Designing a minibinder against flagellar protein FliT

Our target is the flagellar protein FliT.

Here is the target sequence: MNRKDEYFARYEAIAAVSGRMLVAARDAAWHAMGGLQEEYLRLVDGLKEAEQGVLLDDAERTRKFELIRRILADDAAIRDLASPEVARLSAFFHAGRSTLKDLYRARG

And here is the starting minibinder: NELIELIRIFIILIERAITIIRLAGYDPPIEKLLKLYKKATELLKAAEESDDDDTKKKIFEKVEKIFEELWKASEEFEKEVEEEN

Here is the predicted structure of the unmutated complex.
């Protein structure tokens, strides 16, 4: 119906999928992230098409950036949840040089 | 396996950063993110083909650098978004 209502509904859908990705990261369900990312990218592509010719007033621009900030907060949180994985691998490579070789030696 | 999964997570994070920047209409950090994306996909392929610990360790060291660069680029973008409001 209203082009701007559809535009913002698409933004809300993107924010919702972003939140589901954060939940997956909190649950350490990183294997589920691929499907969610595919949906996220599909929604972003649809939004880029829908925004052509859309003109936003000041209040609408503020609402757009509020939604972008929510998605950014999810990104920051997901990055934070990935940091322990980096630290674990760093400690593994640093402390377990011979242990790593033992774990992966099965083929050699 | 954990290395491959970590690289896949970083690729997702880079893709999200690229899309958010494009939605917000800011271009300056996107070239850095595109280079990180290309490097991460190359490292994923190398990790999938790797069968020795020394190679995996070298790949991980490059993955750590990508994470640091992604973190810095994301912080710069977050500041720009705050300044627009």
């Amino acid at each position: 119906m209203n082009r701007k209502d559809e535009y913002f509904a698409r933004y809300e859908a993107i924010a919702a999928v972003s939140g589901r990705m954060l939940v997956a990261a909190r649950d350490a369900a990183w294997h589920a992230m691929g499907g969610l990312q595919e949906e996220y990218l599909r929604l972003v592509d649809g939004l880029k098409e829908a925004e052509q010719g859309v003109l936003l007033d000041d209040a609408e621009r503020t609402r757009k950036f509020e939604l972008i900030r929510r998605i950014l907060a999810d990104d920051a949180a997901i990055r934070d949840l990935a940091s322990p994985e980096v630290a674990r691998l760093s400690a593994f490579f640093h402390a377990g040089r011979s242990t790593l070789k033992d774990l992966y030696r099965a083929r050699g | 396996n954990e290395l491959i999964e970590l690289i896949r997570i970083f690729i997702i994070l880079i893709e999200r950063a690229i899309t958010i920047i494009r939605l917000a209409g800011y271009d300056p950090p996107i070239e850095k993110l595109l280079k990180l994306y290309k490097k991460a996909t190359e490292l994923l392929k190398a990790a999938e083909e790797s069968d020795d610990d020394d190679t995996k360790k070298k790949i991980f060291e490059k993955v750590e650098k990508i994470f640091e660069e992604l973190w810095k680029a994301s912080e710069e973008f977050e500041k720009e978004v705050e300044e627009e409001n």

Nothing here comes from a binding experiment; every structure and outcome is a prediction.

In the first round, the binder gets valine in place of Ala24 and glutamine in place of Glu78. The alanine, on helix 1, rests against target Phe65, and the glutamate, on helix 3, forms a salt bridge with target Arg79. The pair scores far below the starting design, which remains the current lead. Neither new residue keeps a steady contact, and the binder shifts on FliT. Losing the charge pair may contribute, but we cannot separate the two mutations.

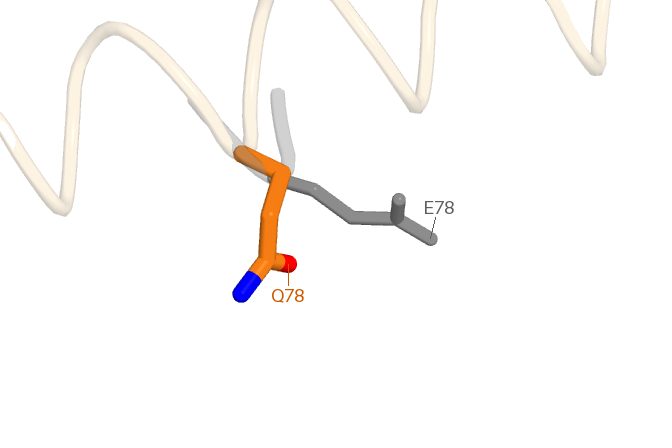
Glutamine (orange) in place of Glu78 (gray), with the old binder laid onto the new pose; target residues, blue elsewhere, are too distant to be drawn. Only one of the repeated predictions is pictured each time, with dashes for its possible hydrogen bonds; the text follows the consensus of the predictions, so the two can differ.

Next comes methionine in place of Asp53, a helix 3 residue that only grazes target Phe93 and Lys101. The mutation is predicted to be tolerated, with no real gain, and is not kept. Methionine does settle against target Phe92 and Phe93, so an added hydrophobic contact need not bring an advantage.

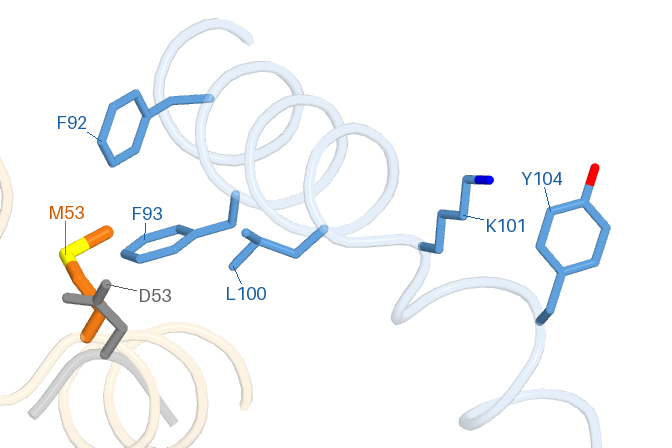
Methionine in place of Asp53, with target Phe92, Phe93 and Lys101.

Further along helix 3, we try lysine in place of Glu64, which lightly brushes target Val86 and Ser90. The design scores about level with the current lead and is set aside. Lysine leans on target Val86, and the indifference to a charge reversal suggests that charge matters little here.

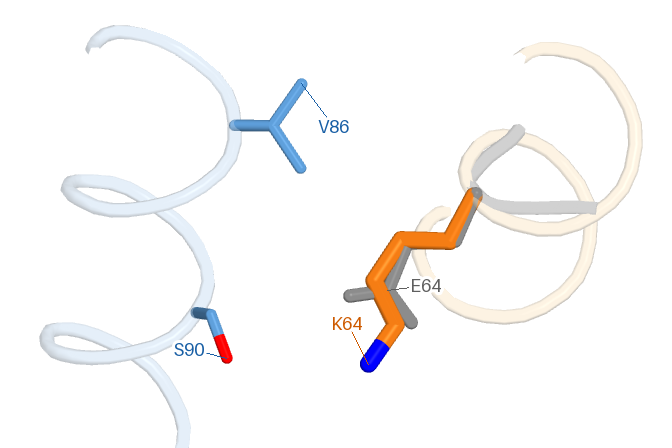
Lysine in place of Glu64, with target Val86 and Ser90.

Round four puts glutamate in place of Leu6, which sits on helix 1 against target Val86 and Leu89. The modelled interaction gets much weaker. Glutamate still reaches Val86, but it lies near the target's negative Glu85, and the binder shifts, its Lys56 and Lys57 leaving target Phe93. The likely trouble is a charge in a hydrophobic patch, with a like charge next door.

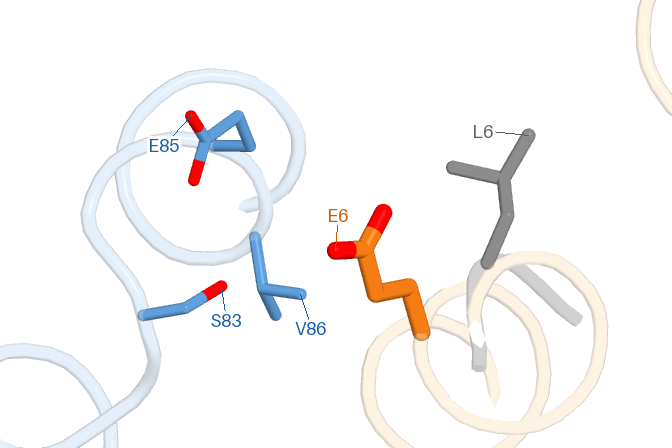
Glutamate in place of Leu6, with the old binder laid onto the new pose, beside target Ser83, Glu85 and Val86.

Now take isoleucine in place of Glu84, in the binder's tail, where the glutamate has no lasting contact with FliT. This is predicted to strengthen binding, and the design becomes the current lead. Isoleucine lies against target Phe65, plausibly extending the hydrophobic interface by covering that ring. Meanwhile, binder Leu23 picks up target Ile68 and lets go of target Val44 and Lys64.

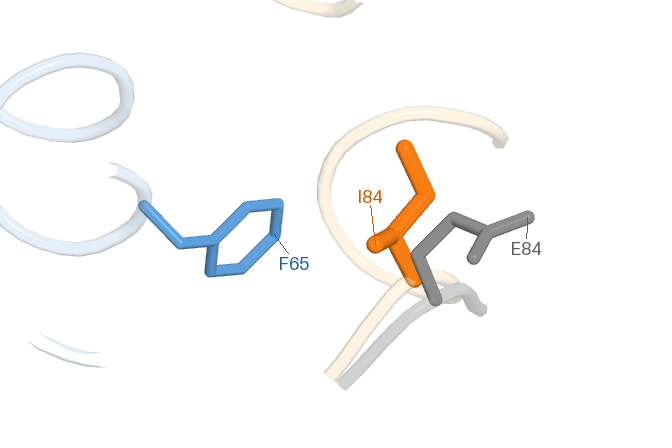
Isoleucine in place of Glu84, with target Phe65.

With Ile84 carried forward, we try glutamine in place of Leu13 and arginine in place of Lys57. The leucine, on helix 1, touches target Ile78 and Arg79; the lysine, on helix 3, touches target Phe93 and the like-charged Arg97. Together the mutations are predicted to impair binding. The new arginine adds a hydrogen bond to the backbone of target Phe93, but the glutamine and binder Arg16 both lose target Ile78. Poorer hydrophobic cover there may outweigh the new bond, though neither mutation is tested alone.

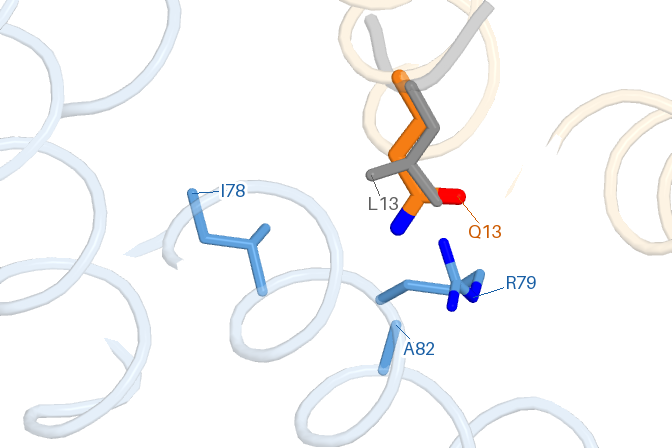
Glutamine in place of Leu13, with target Ile78, Arg79 and Ala82.

Round seven brings glutamine in place of Lys56 and asparagine in place of Glu82, at opposite ends of helix 3. The lysine rests on target Phe93, and the glutamate just skims target Arg69. This design scores above the current lead and replaces it. Glutamine keeps the Phe93 contact, while asparagine only brushes target Arg69 and Leu72. The contacts do not explain the gain, and the mutations go forward together with the credit undivided.

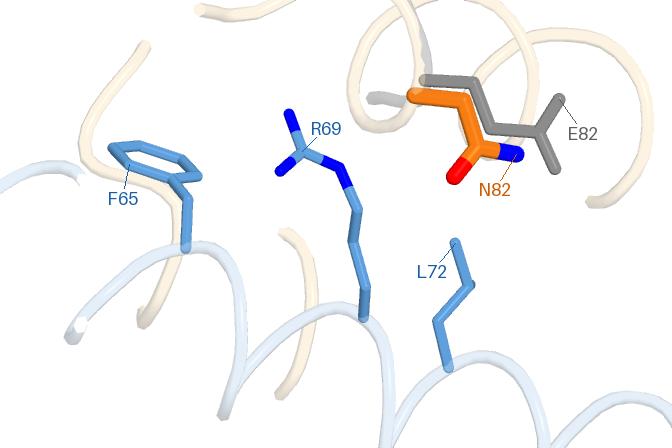
Asparagine in place of Glu82, with target Phe65, Arg69 and Leu72.

Back on helix 1, we have glutamine in place of Glu15, which hydrogen bonds to target Gln37. The modelled interaction is essentially unchanged, and the current lead stays. Glutamine makes the same bond, so this contact seems not to need a charge.

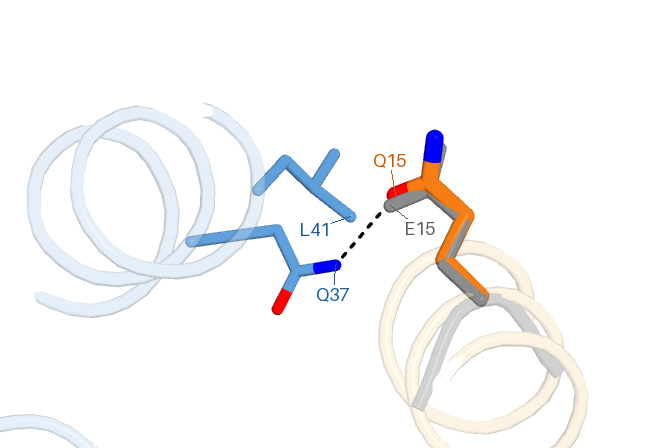
Glutamine in place of Glu15, with target Gln37 and Leu41.

On the same helix, consider valine in place of Ile14 with leucine in place of Ile20. Ile14 has no regular partner on FliT, whereas Ile20 nestles against target Ile71, Leu72 and Asp75. The pair is predicted to be tolerated, without benefit, and is not kept. Leucine holds the same partners, which may be why little changes, even though some contacts elsewhere drop away, including binder Phe10 against target Val86.

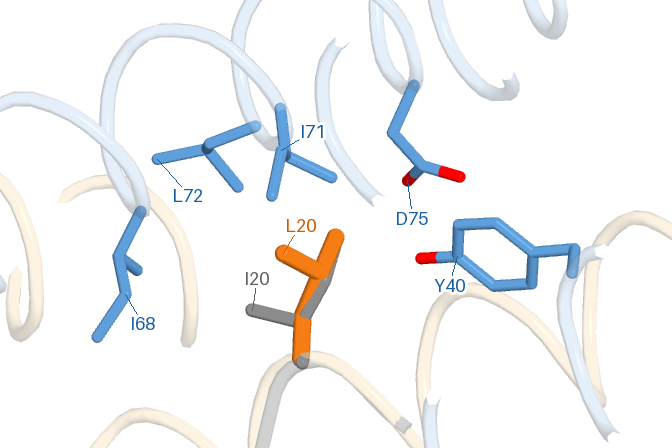
Leucine in place of Ile20, with target Ile71, Leu72 and Asp75.

Round ten puts tyrosine in place of Arg16. From helix 1, this arginine forms a salt bridge with target Asp75, hydrogen bonds to target Ser18 and the backbone of target Ile71, and lies against the target's Met21, Tyr40 and Ile78. The mutation is predicted to be severely damaging. Tyrosine touches target Tyr40 and Gln37, bonding to the latter's backbone, and the binder shifts. Presumably a rigid, neutral ring cannot reproduce the arginine's network of polar contacts.

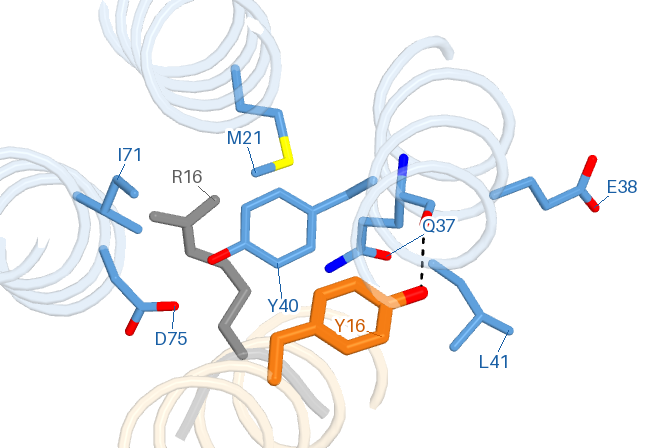
Tyrosine in place of Arg16, with target Gln37, Tyr40 and Asp75.

What about leucine in place of Arg16, the partner of target Asp75 and Ser18? It scores below the current lead. Leucine meets target Tyr40 and Leu41, the binder moves, and binder Glu15 loses its hydrogen bond to target Gln37. Hydrophobic contact alone appears to be no substitute for the arginine's reach and charge.

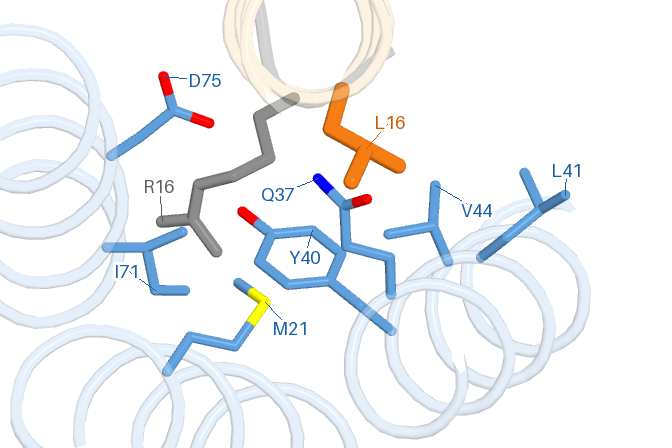
Leucine in place of Arg16, with target Tyr40, Leu41 and Asp75.

Then we try glutamate in place of Arg16, reversing the charge that faces target Asp75. This is predicted to weaken binding. The binder shifts, and glutamate sits against target Tyr40 and Leu41, close to the negative Asp75. Repulsion may play a part, but since the neutral replacements fare no better, the missing arginine network is the likelier common cause.

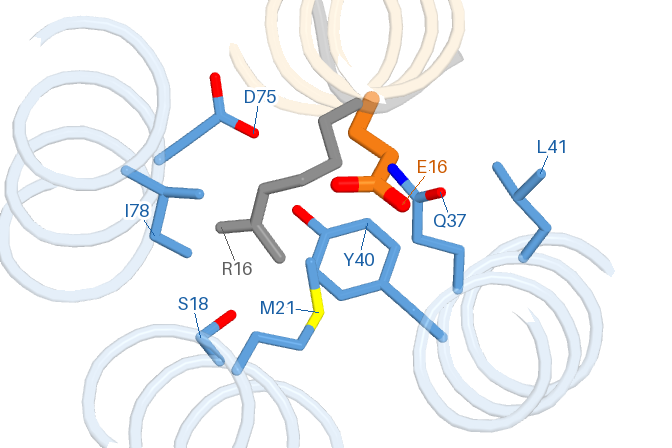
Glutamate in place of Arg16, with target Ser18, Tyr40, Leu41 and Asp75.

Round thirteen combines leucine in place of Ile20 with methionine in place of Asp53. The isoleucine contacts target Ile71, Leu72 and Asp75, and the aspartate hardly reaches target Phe93. The result scores about the same as the current lead, which stays. Leucine preserves the isoleucine's contacts and methionine again finds target Phe92 and Phe93, while binder Ile84 loses a backbone hydrogen bond to target Arg69. Both mutated positions seem to allow some latitude.

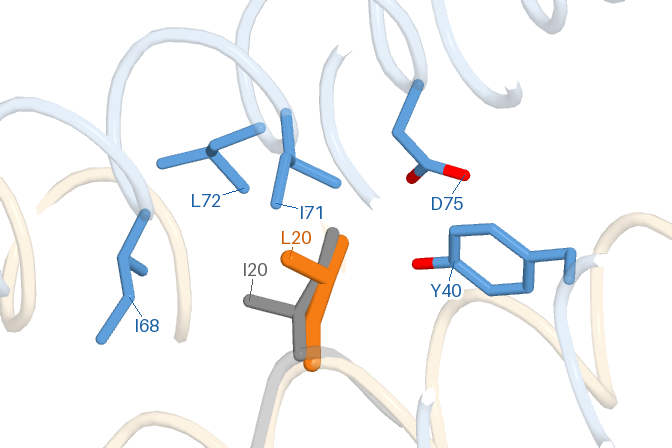
Leucine in place of Ile20, with target Ile68, Ile71, Leu72 and Asp75.

Next is threonine in place of Ala24, which in the current lead only grazes target Phe65 and Ile68. Predicted binding hardly changes, and the mutation is not kept. Threonine makes fuller contact with Phe65, while binder Arg22 comes near the like charge of target Lys48. There seems to be room for a small branched side chain, which hints, without proving it, that the glutamine at position 78 mattered in round one.

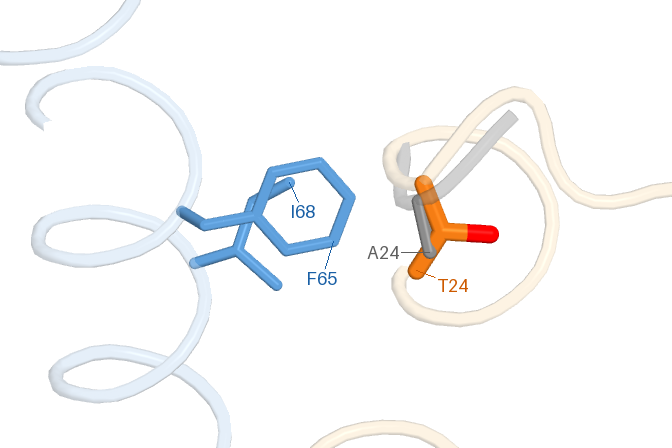
Threonine in place of Ala24, with target Phe65 and Ile68.

Now we have glycine in place of Ala24 and glutamine in place of Ser74. The alanine skims target Phe65 and Ile68; the serine, on helix 3, lies against target Arg79 and hydrogen bonds to it. The modelled interaction gets weaker. Glycine's contacts stay faint, and glutamine keeps the bond but loses the close fit. Binder Arg16 also leaves target Ile78, and binder Ile20 leaves target Asp75. Glycine may loosen the helix, or glutamine may be too long; this round cannot tell us which.

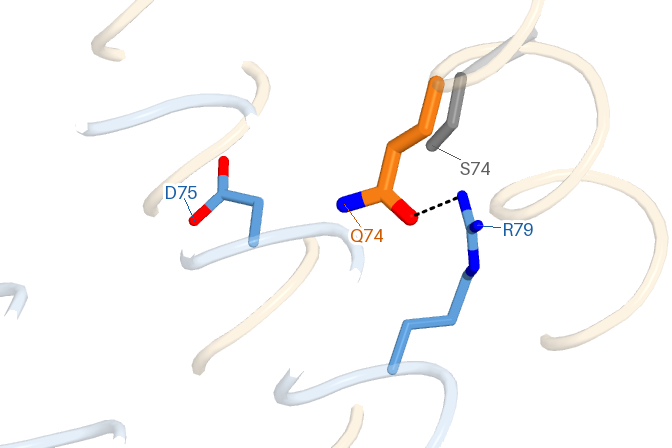
Glutamine in place of Ser74, with target Asp75 and Arg79.

Round sixteen tries threonine in place of Arg16, whose long side chain reaches target Ser18, Ile71 and Asp75. The design scores far below the current lead. Threonine touches only target Tyr40, and at the binder's far end, Val81 and Ile84 lose their backbone bonds to target Arg69, with Ile84 also leaving target Phe65. A short, neutral side chain apparently cannot supply the same anchor.

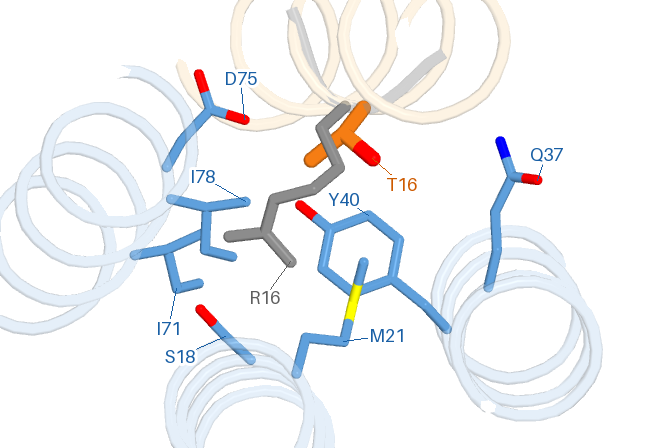
Threonine in place of Arg16, with target Ser18, Tyr40, Ile71 and Asp75.

On helix 3, we turn to asparagine in place of Phe60 and leucine in place of Glu78. The phenylalanine covers target Leu89, Ser90 and Phe93, while the glutamate touches target Leu72 and pairs with target Arg79. The combination is predicted to weaken binding greatly. Asparagine still meets Leu89 and Phe93 but loses Ser90, and leucine keeps Leu72 without the salt bridge. The cost could come from the missing ring, the missing charge, or both.

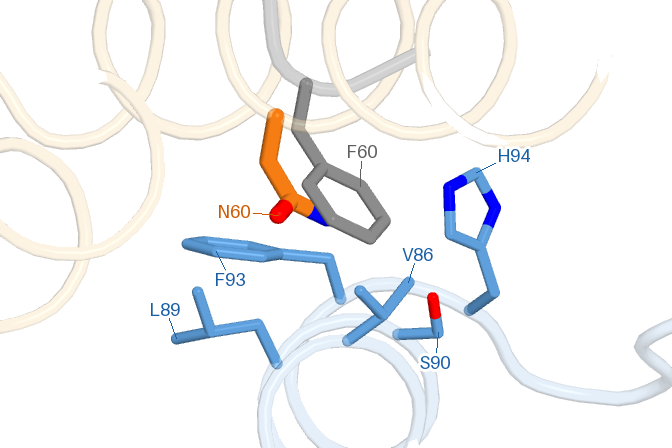
Asparagine in place of Phe60, with target Leu89, Ser90 and Phe93.

The best design overall is therefore the one from round seven, with glutamine in place of Lys56, asparagine in place of Glu82 and isoleucine in place of Glu84. It scores above the starting design, and its interface is predicted with confidence.

Here is its sequence: NELIELIRIFIILIERAITIIRLAGYDPPIEKLLKLYKKATELLKAAEESDDDDTQKKIFEKVEKIFEELWKASEEFEKEVNEIN

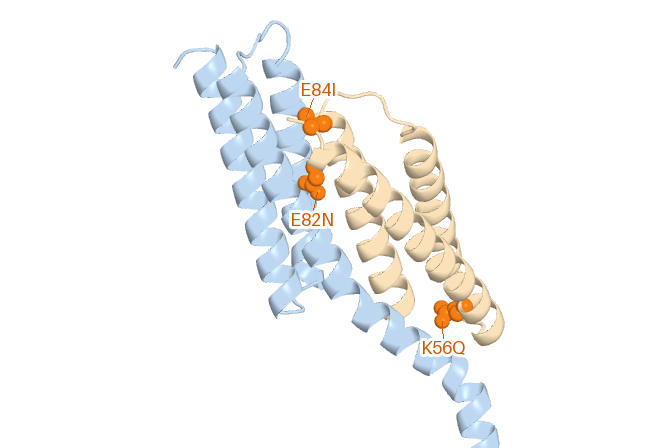
The whole final complex, with FliT pale blue, the binder pale orange and the side chains that differ from the start as orange spheres.

So what does FliT want from a binder? Most clearly, the predictions favor arginine at binder position 16, long and positive enough to pair with target Asp75 while bonding to target Ser18 and the Ile71 backbone. They also favor hydrophobic side chains at position 6, against target Val86 and Leu89, and at position 84, against target Phe65. Each of these preferences rests on mutations made alone.

With less certainty, because the mutations come in pairs, they favor keeping binder Leu13 against target Ile78, binder Phe60 against target Leu89 and Phe93, and binder Ser74 and Glu78 beside target Arg79. The binder's neutral Gln56 and Asn82 are favored as a pair. There is more freedom elsewhere on the binder: glutamine at 15, leucine at 20, threonine at 24, methionine at 53 and lysine at 64 are all predicted to be tolerated, without gain.

What the predictions disfavor is replacing the binder's Arg16, putting a negative charge at its position 6 and, more tentatively, making positions 13 or 60 polar or giving up the salt bridge from position 78.